Researcher: A phenylalanine sits on the helical surface of our target, a DUF3791 domain-containing protein from Prevotellaceae, and the binder facing it is a nanobody.

The target sequence, possibly one domain of the protein, is: MDLTHNIIEYVNCCVGAFANRFKLTLAQSYAYLRRFKGIDFLIDCYAAEHTLSIEDVVEDIMLLCQKNGGRVGC

The starting nanobody is: QLQLVESGGGLVQAGGSMRLSCAASGFSDDDRIGWHRQAPGKQRELVAKIRGTITSYDDSVKGRFTISRDNTKNTVYLQMNSLKVEDTAVYYCAAISLAPGRPGDYWGQGTQVTVSS

Here is the predicted structure of the unmutated complex.
């Protein structure tokens, strides 16, 4: 299985879960996560992050984005 | 500098106990640190993780393994009790840094745990 394909599907799943958790549209979730480095984080840390529950991952990207200036979850 | 070094693995009889150590220099309480394992022919799986004081375990080890952290020694421990042959694997310490300048995942080299019947 192509690793790049797996990472893309994973990112899409996490964007959706983040949207659901914080009551955003998918477009809002994606734009926010891209702006505050959440997408980059999921790609760069795939090896560790994909072993976690989706709830743990959403918490991680929430905290990571907040450290980069984002306000969702504050 | 960010570094993870595992120690404490080896050979142990089923039913026995073993403690793994992960020296985790440069990581903060906000960072997620955990233990993964990989048995021959299987995918790497998360065993236990800790952030601050909050811990979580895979169902297969719950009640038998305990993750803990000593901040004065910058070390994370995995206490493994009631070991079974199916716990045989290479155990990896891993960390997820959320630091703005250095976000990322970090992995140790692994330590072999072999449980004999």
């Amino acid at each position: 299985m192509d690793l790049t394909h797996n990472i893309i599907e994973y990112v899409n799943c996490c964007v959706g879960a983040f949207a659901n958790r914080f009551k955003l549209t998918l477009a809002q979730s994606y734009a926010y996560l891209r702006r505050f480095k959440g997408i980059d984080f999921l790609i760069d840390c795939y090896a560790a992050e994909h072993t976690l529950s989706i709830e743990d991952v959403v918490e991680d990207i929430m905290l990571l984005c907040q450290k980069n200036g984002g306000r969702v979850g504050c | 500098q960010l570094q993870l070094v595992e120690s404490g693995g080896g050979l142990v009889q089923a039913g026995g106990s073993m403690r793994l150590s992960c020296a985790a220099s440069g990581f903060s309480d906000d960072d997620r640190i955990g233990w993964h394992r990989q048995a021959p022919g299987k995918q790497r799986e998360l065993v236990a993780k800790i952030r601050g004081t909050i811990t979580s375990y895979d169902d297969s080890v719950k009640g038998r393994f305990t993750i803990s952290r000593d901040n004065t020694k910058n070390t994370v421990y995995l206490q493994m009790n009631s070991l079974k042959v199916e716990d045989t694997a290479v155990y990896y310490c891993a960390a997820i840094s959320l630091a703005p300048g250095r976000p990322g995942d970090y992995w140790g080299q692994g330590t072999q745990v072999t449980v004999s019947s």

How do they meet?

Modeller: Every structure and outcome here is a computed prediction, with no experimental measurement behind it. Numbering is sequential along each chain and follows no antibody scheme. That phenylalanine, target Phe41, lies against Ile96 and Leu98 of the binder's CDR3 loop. Binder Arg32, Lys49 and Arg51 face an acidic patch of target Asp56, Glu59 and Asp60. Each variant is built from and compared with the reference, the best design so far.

Researcher: What comes of changing binder Thr53 to Ser in CDR2 and Arg102 to Pro in CDR3?

Modeller: The variant underperforms the starting design in silico. Neither position holds a steady contact before or after, but binder Pro100 comes off target Lys67. The added proline may reshape CDR3, though the two effects cannot be separated.

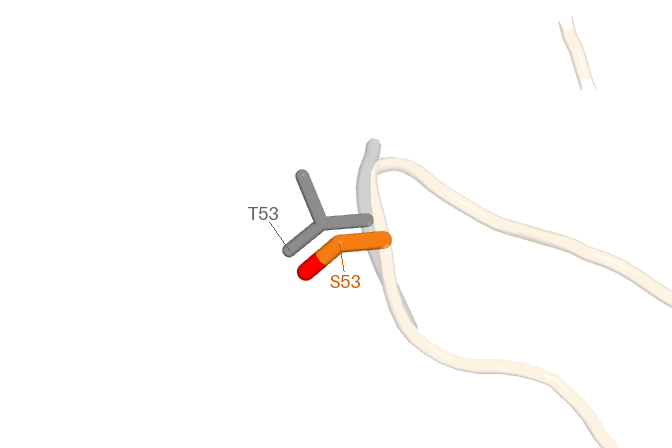
Thr53 to Ser, with the old side chain gray and the new orange; target residues, blue in close-ups, are too distant to appear here. Here and below, any dashes link polar atoms that lie close in one sampled model; the discussion ignores those that don't recur across predictions.

Researcher: And Asp30 to Ala in CDR1, with Leu98 to Phe?

Modeller: It underperforms by a wide margin, with no reliable pose. In the reference, Asp30 forms a salt bridge with target Lys67, while Leu98 rests against target Phe41, Leu63 and Lys67. The lost charge, the bulkier ring or both could be responsible.

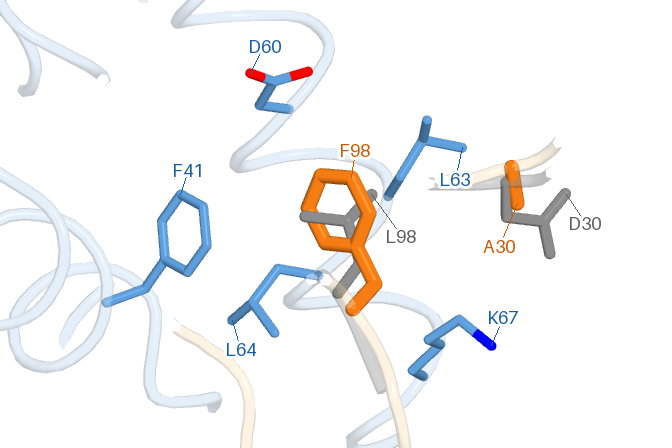
Leu98 to Phe and Asp30 to Ala, with target Phe41, Leu63 and Lys67.

Researcher: What about Asp30 to Phe with Leu98 to Arg?

Modeller: This also underperforms greatly, and its placement is uncertain. The acid that pairs with target Lys67 is gone again, and arginine brings positive charge to a largely hydrophobic patch beside that lysine, plausibly a poor match.

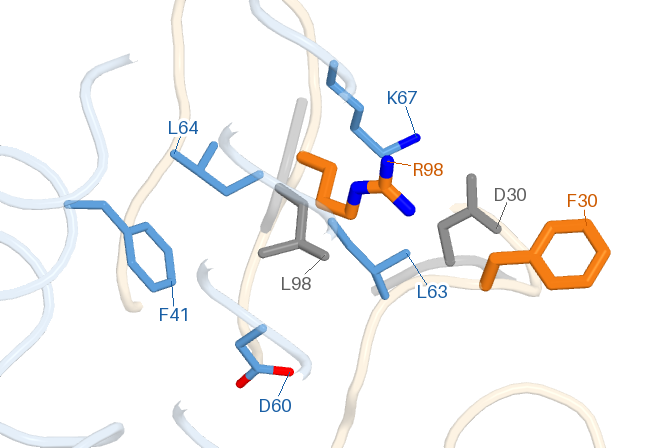
Leu98 to Arg and Asp30 to Phe, laid onto the reference pose, with target Phe41, Leu63 and Lys67.

Researcher: Within CDR3, how do Ile96 to Gly and Asp105 to Ser fare?

Modeller: Together they underperform severely in silico, leaving no dependable pose. Ile96 normally covers target Phe41, Ala48 and Glu49. Asp105 sits against target Cys45 and Ala48, hydrogen bonding to the latter's backbone. Shrinking both probably removes too much of this contact surface.

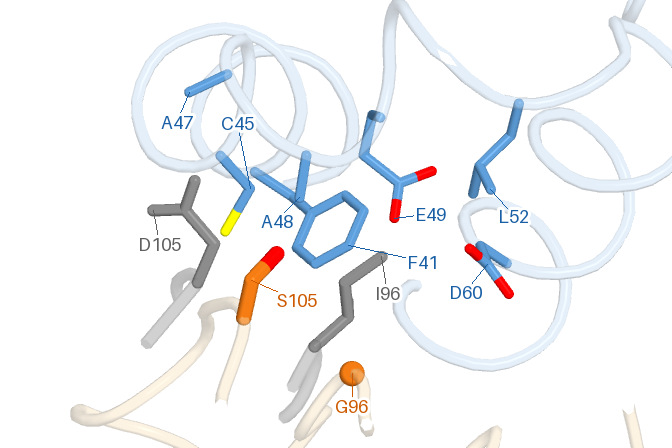
Asp105 to Ser and Ile96 to Gly, with target Phe41, Cys45, Ala48 and Glu49.

Researcher: And Asp105 to Ala alone?

Modeller: That underperforms the reference. Alanine only grazes target Cys45 and Ala48, and its methyl group cannot make the hydrogen bond. Binder Pro103 gains a contact with target Leu64, apparently too little to compensate.

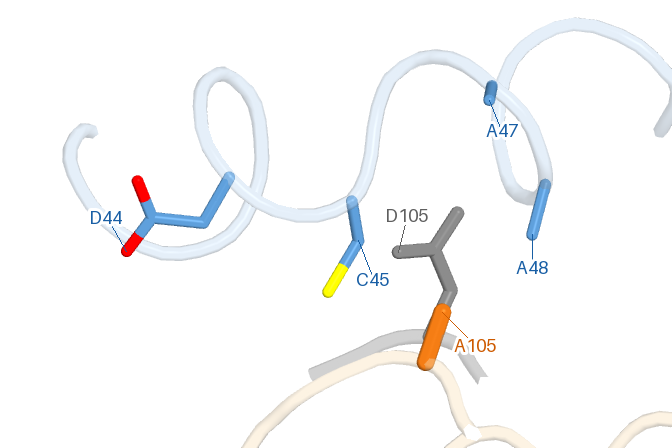
Asp105 to Ala, with target Asp44, Cys45, Ala47 and Ala48.

Researcher: What happens with Gly104 to Trp and Asp105 to Trp?

Modeller: The pair underperforms in silico. Where glycine just brushes target Cys45, Trp104 spreads over target Asp40, Phe41, Asp44, Cys45 and Leu64. Trp105 reaches target Leu52 and hydrogen bonds to Glu49 in place of Ala48. But the pose shifts: binder Arg32 loses target Asp56 and its salt bridge to Glu59, and binder Lys49 leaves target Leu52. The large rings seem to gain packing at the expense of the charged side of the interface.

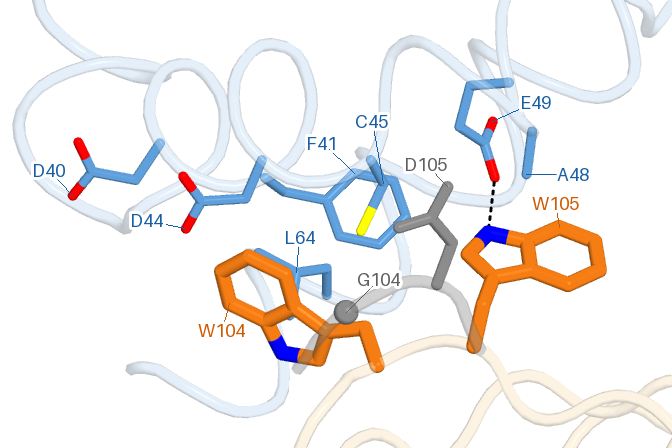
Asp105 to Trp and Gly104 to Trp, with target Phe41, Cys45, Ala48, Glu49 and Leu64.

Researcher: How about Thr53 to Asp?

Modeller: It comes out about level, so the starting design remains the reference. Neither side chain engages the target steadily, which may explain the tolerance for a new charge.

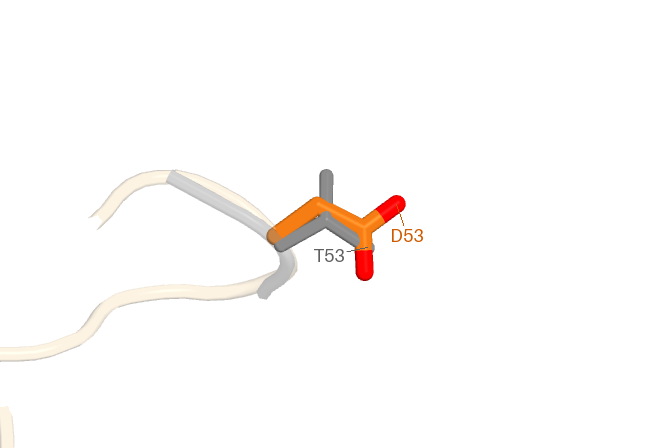
Thr53 to Asp, with no target residue near enough to draw.

Researcher: What does Pro103 to Ser do in CDR3?

Modeller: It outperforms the starting design in silico and becomes the reference. Like proline, serine only skims target Phe41 and Leu64. The gains lie elsewhere: binder framework residue Leu46 meets target Thr51, and binder Leu98 reaches target Asp60. Removing proline's backbone constraint may let the loop settle better.

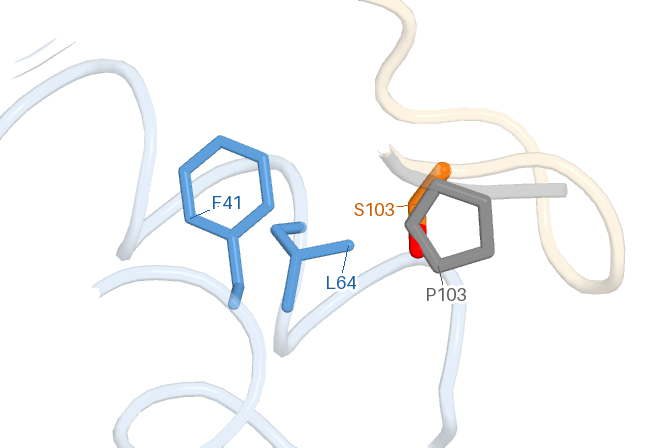
Pro103 to Ser, with target Phe41 and Leu64.

Researcher: With Ser103 in place, what about Leu98 to His?

Modeller: Histidine underperforms leucine. It keeps target Phe41, Asp60, Leu63 and Lys67, adds Leu64 and hydrogen bonds to Asp60. However, binder Arg51 loses its salt bridge to that aspartate, and binder Leu46 leaves target Thr51. The polar ring may compete for Asp60 while suiting its hydrophobic neighbours less well.

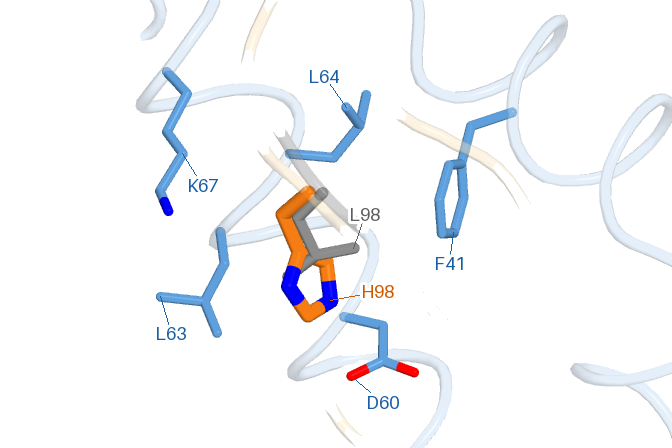
Leu98 to His, with target Phe41, Asp60, Leu63, Leu64 and Lys67.

Researcher: And Ile54 to Ser in CDR2, with Ser97 to Val in CDR3?

Modeller: This variant outperforms the reference, and both substitutions carry forward. Position 54 has no stable target contact either way, and position 97 stays at the fringe of target Phe41. Binder His36 even loses its hydrogen bond to target Thr51, and Leu98 its contact with target Asp60. The contacts do not explain the gain.

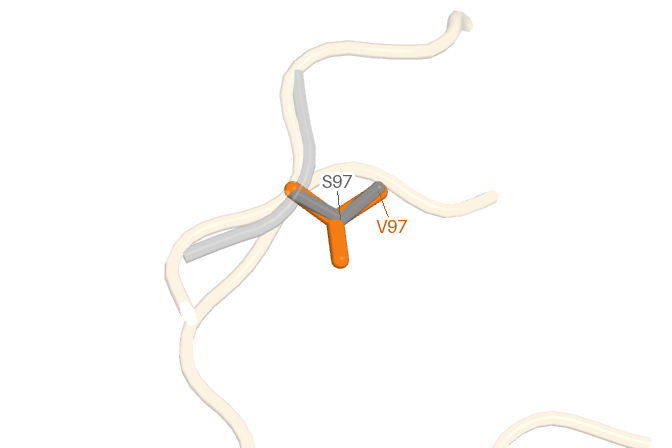
Ser97 to Val, with no target residue close enough to show.

Researcher: What follows from Arg51 to Gln in CDR2?

Modeller: It underperforms heavily in silico, and no trustworthy pose emerges. Arg51 forms salt bridges with target Glu59 and Asp60, which neutral glutamine cannot do. As the only substitution, it suggests that arginine's charge and reach matter here.

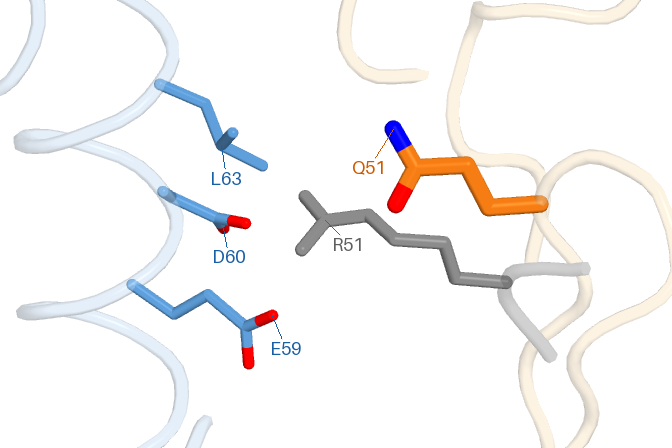
Arg51 to Gln, with target Glu59, Asp60 and Leu63.

Researcher: In CDR1, what about Asp30 to Ile and Ile33 to Val?

Modeller: The pair outperforms the reference in silico, and both are kept. Ile30 gives up the salt bridge to target Lys67, and position 33 has no steady contact before or after. Binder Arg51 now also engages target Asp56 through packing, a salt bridge and a hydrogen bond to its backbone. That may outweigh the packing that Arg32 loses with target Leu52 and Asp56, and Ile96 with target Glu49. Neither substitution can take sole credit, but Asp30 looks dispensable, which casts suspicion on position 98 in the earlier pairs.

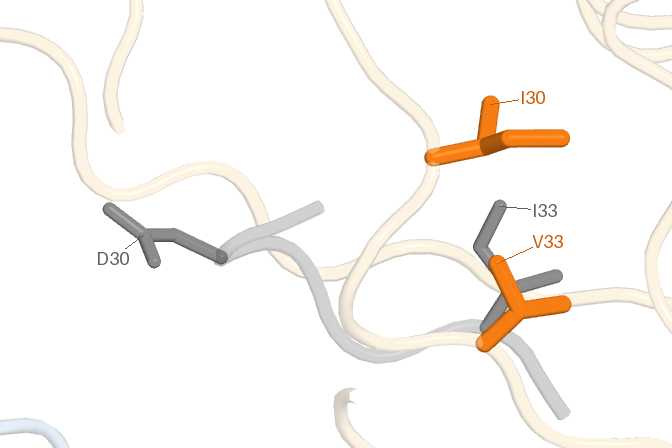
Asp30 to Ile and Ile33 to Val, with the old binder laid onto the new pose and no target residue in drawing range.

Researcher: How does Pro100 to Asp fare in CDR3?

Modeller: It underperforms. Proline lies against target Lys67, whereas aspartate hardly reaches it and forms no salt bridge, despite the opposite charge. Binder Ile96 regains target Glu49, but proline's packing or rigidity seems to be worth more.

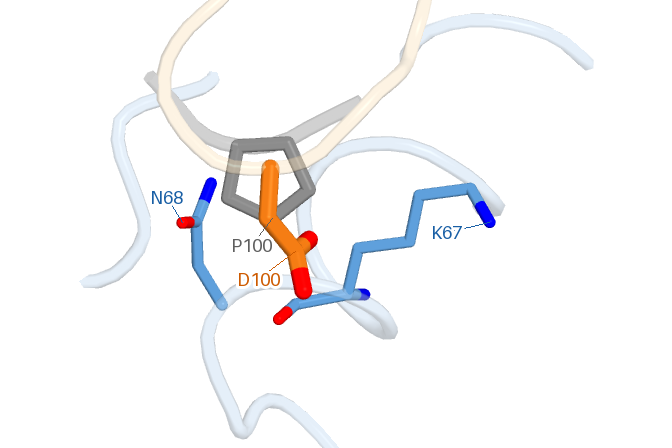
Pro100 to Asp, with target Lys67 and Asn68.

Researcher: And Arg32 to His in CDR1, with Ser103 to Leu?

Modeller: In silico this underperforms by a large margin, without a credible pose. Arg32 pairs with target Glu59 and Asp60, and histidine is shorter and mostly neutral. Ser103 only brushes target Phe41 and Leu64, so the lost arginine is the likelier cause, although leucine could also disturb CDR3.

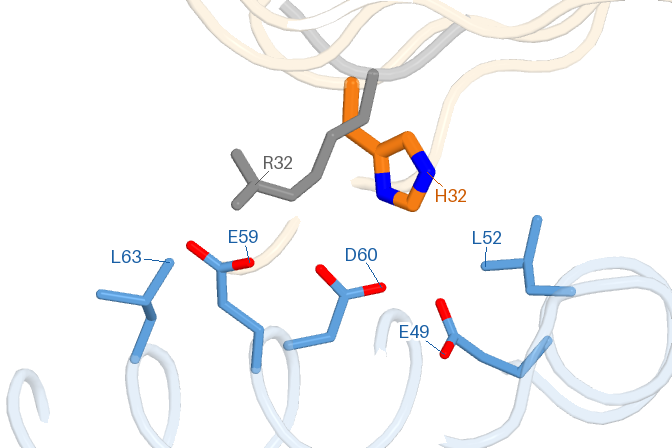
Arg32 to His, with target Leu52, Glu59 and Asp60.

Researcher: What about Arg51 to Asn with Ile96 to Tyr?

Modeller: The variant underperforms sharply and cannot be placed with confidence. Short, neutral asparagine cannot replace the salt bridges to target Asp56, Glu59 and Asp60, consistent with the glutamine result. Tyrosine may also crowd the space that Ile96 fills against target Phe41 and Ala48.

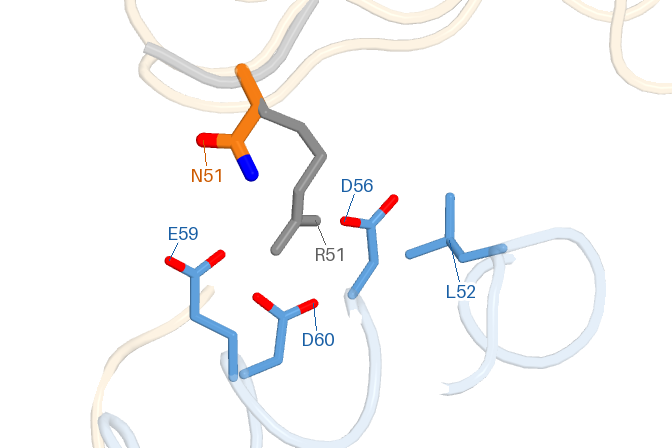
Arg51 to Asn, laid onto the reference pose, with target Leu52, Asp56, Glu59 and Asp60.

Researcher: And Arg32 to Thr with Ile96 to Arg?

Modeller: It too underperforms greatly, with its pose unresolved. Threonine cannot form salt bridges to target Glu59 and Asp60, and Arg96 puts a charge where isoleucine meets nonpolar target Phe41 and Ala48. Net charge is unchanged, so where the charge sits appears to matter.

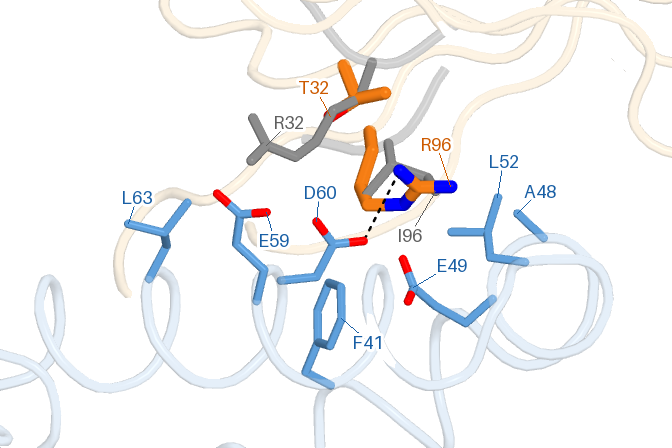
Ile96 to Arg and Arg32 to Thr, with target Phe41, Ala48, Glu59 and Asp60.

Researcher: What does Gly104 to Ala do?

Modeller: Alanine underperforms glycine in silico. Glycine lightly touches target Phe41 and Cys45, alanine only Cys45. Binder Ser103 gains target Phe41 and Ile96 gains target Glu49, but Arg32 loses its salt bridge to target Glu59. The double tryptophan variant loses that bridge too, so a side chain here may nudge the binder out of position.

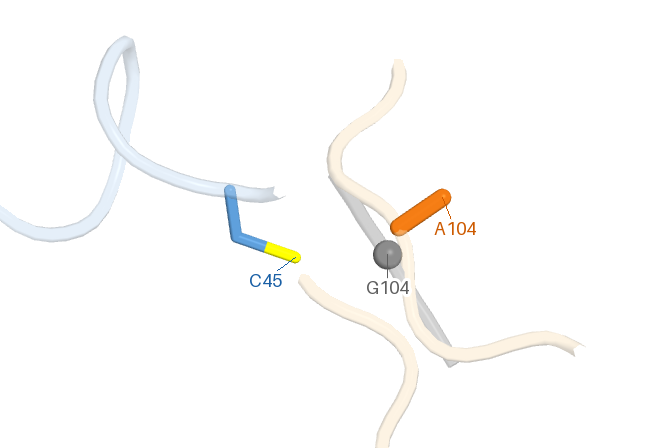
Gly104 to Ala, with target Cys45.

Researcher: How about Val33 to Ile and Val97 to Ser, restoring two starting residues?

Modeller: That variant underperforms the reference by a long way. Position 33 still lacks a steady contact, and position 97 still grazes target Phe41. Yet binder Leu46 leaves target Thr51, and Arg51 loses its packing and backbone hydrogen bond with target Asp56. At least one valine seems to support the interface indirectly, perhaps by shaping a loop.

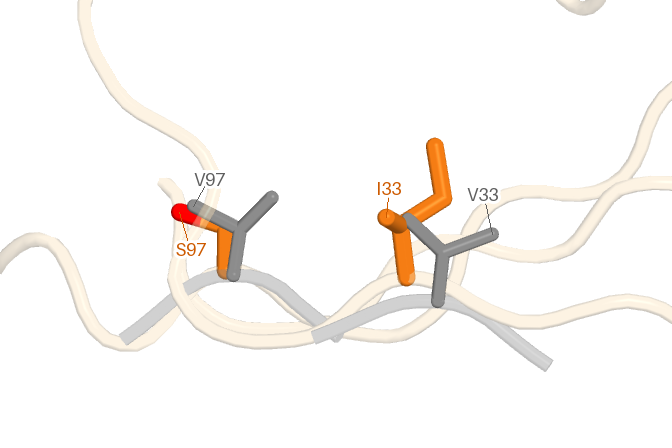
Val97 to Ser and Val33 to Ile, with no target residue near enough to appear.

Researcher: Which design is best overall?

Modeller: The one carrying Asp30 to Ile, Ile33 to Val, Ile54 to Ser, Ser97 to Val and Pro103 to Ser. It far outperforms the start in silico, and its interface is predicted with confidence.

Its sequence is: QLQLVESGGGLVQAGGSMRLSCAASGFSDIDRVGWHRQAPGKQRELVAKIRGTSTSYDDSVKGRFTISRDNTKNTVYLQMNSLKVEDTAVYYCAAIVLAPGRSGDYWGQGTQVTVSS

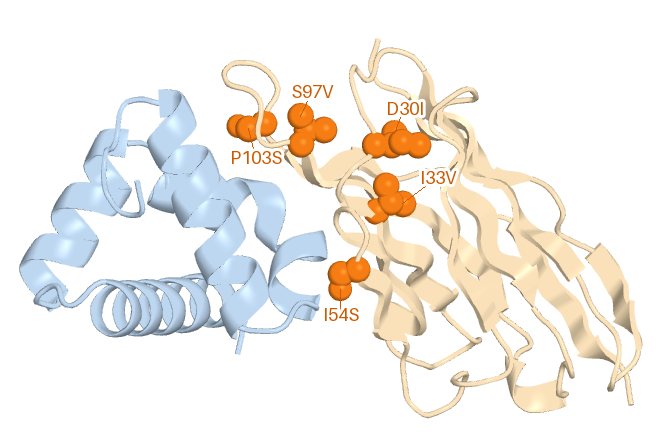
The whole final complex, with the target pale blue, the binder pale orange and side chains that differ from the start as orange spheres.

Researcher: What does this target want from a binder?

Modeller: The predictions favor long, positive side chains at the acidic patch: binder Arg51 facing target Asp56, Glu59 and Asp60, Arg32 sharing the latter two, and Lys49 pairing with Asp56. They also favor medium-sized aliphatic residues around target Phe41, with binder Ile96 extending to target Ala48, and Leu98 to target Asp60, Leu63 and Lys67.

Around these, they favor binder Pro100 against target Lys67, glycine at 104, and Asp105 hydrogen bonding to the backbone of target Ala48. Framework His36 and Leu46 cover target Thr51, and Trp107 covers target Ala47 and Ala48, though no variant tests them.

The predicted gains come from positions with little direct contact in the final design, including serine at 103 and the valines at 33 and 97 taken together. The predictions argue against replacing either interface arginine, putting aromatic or charged residues at 96 or 98, and adding bulk at 104 and 105, even when it brings extra contacts.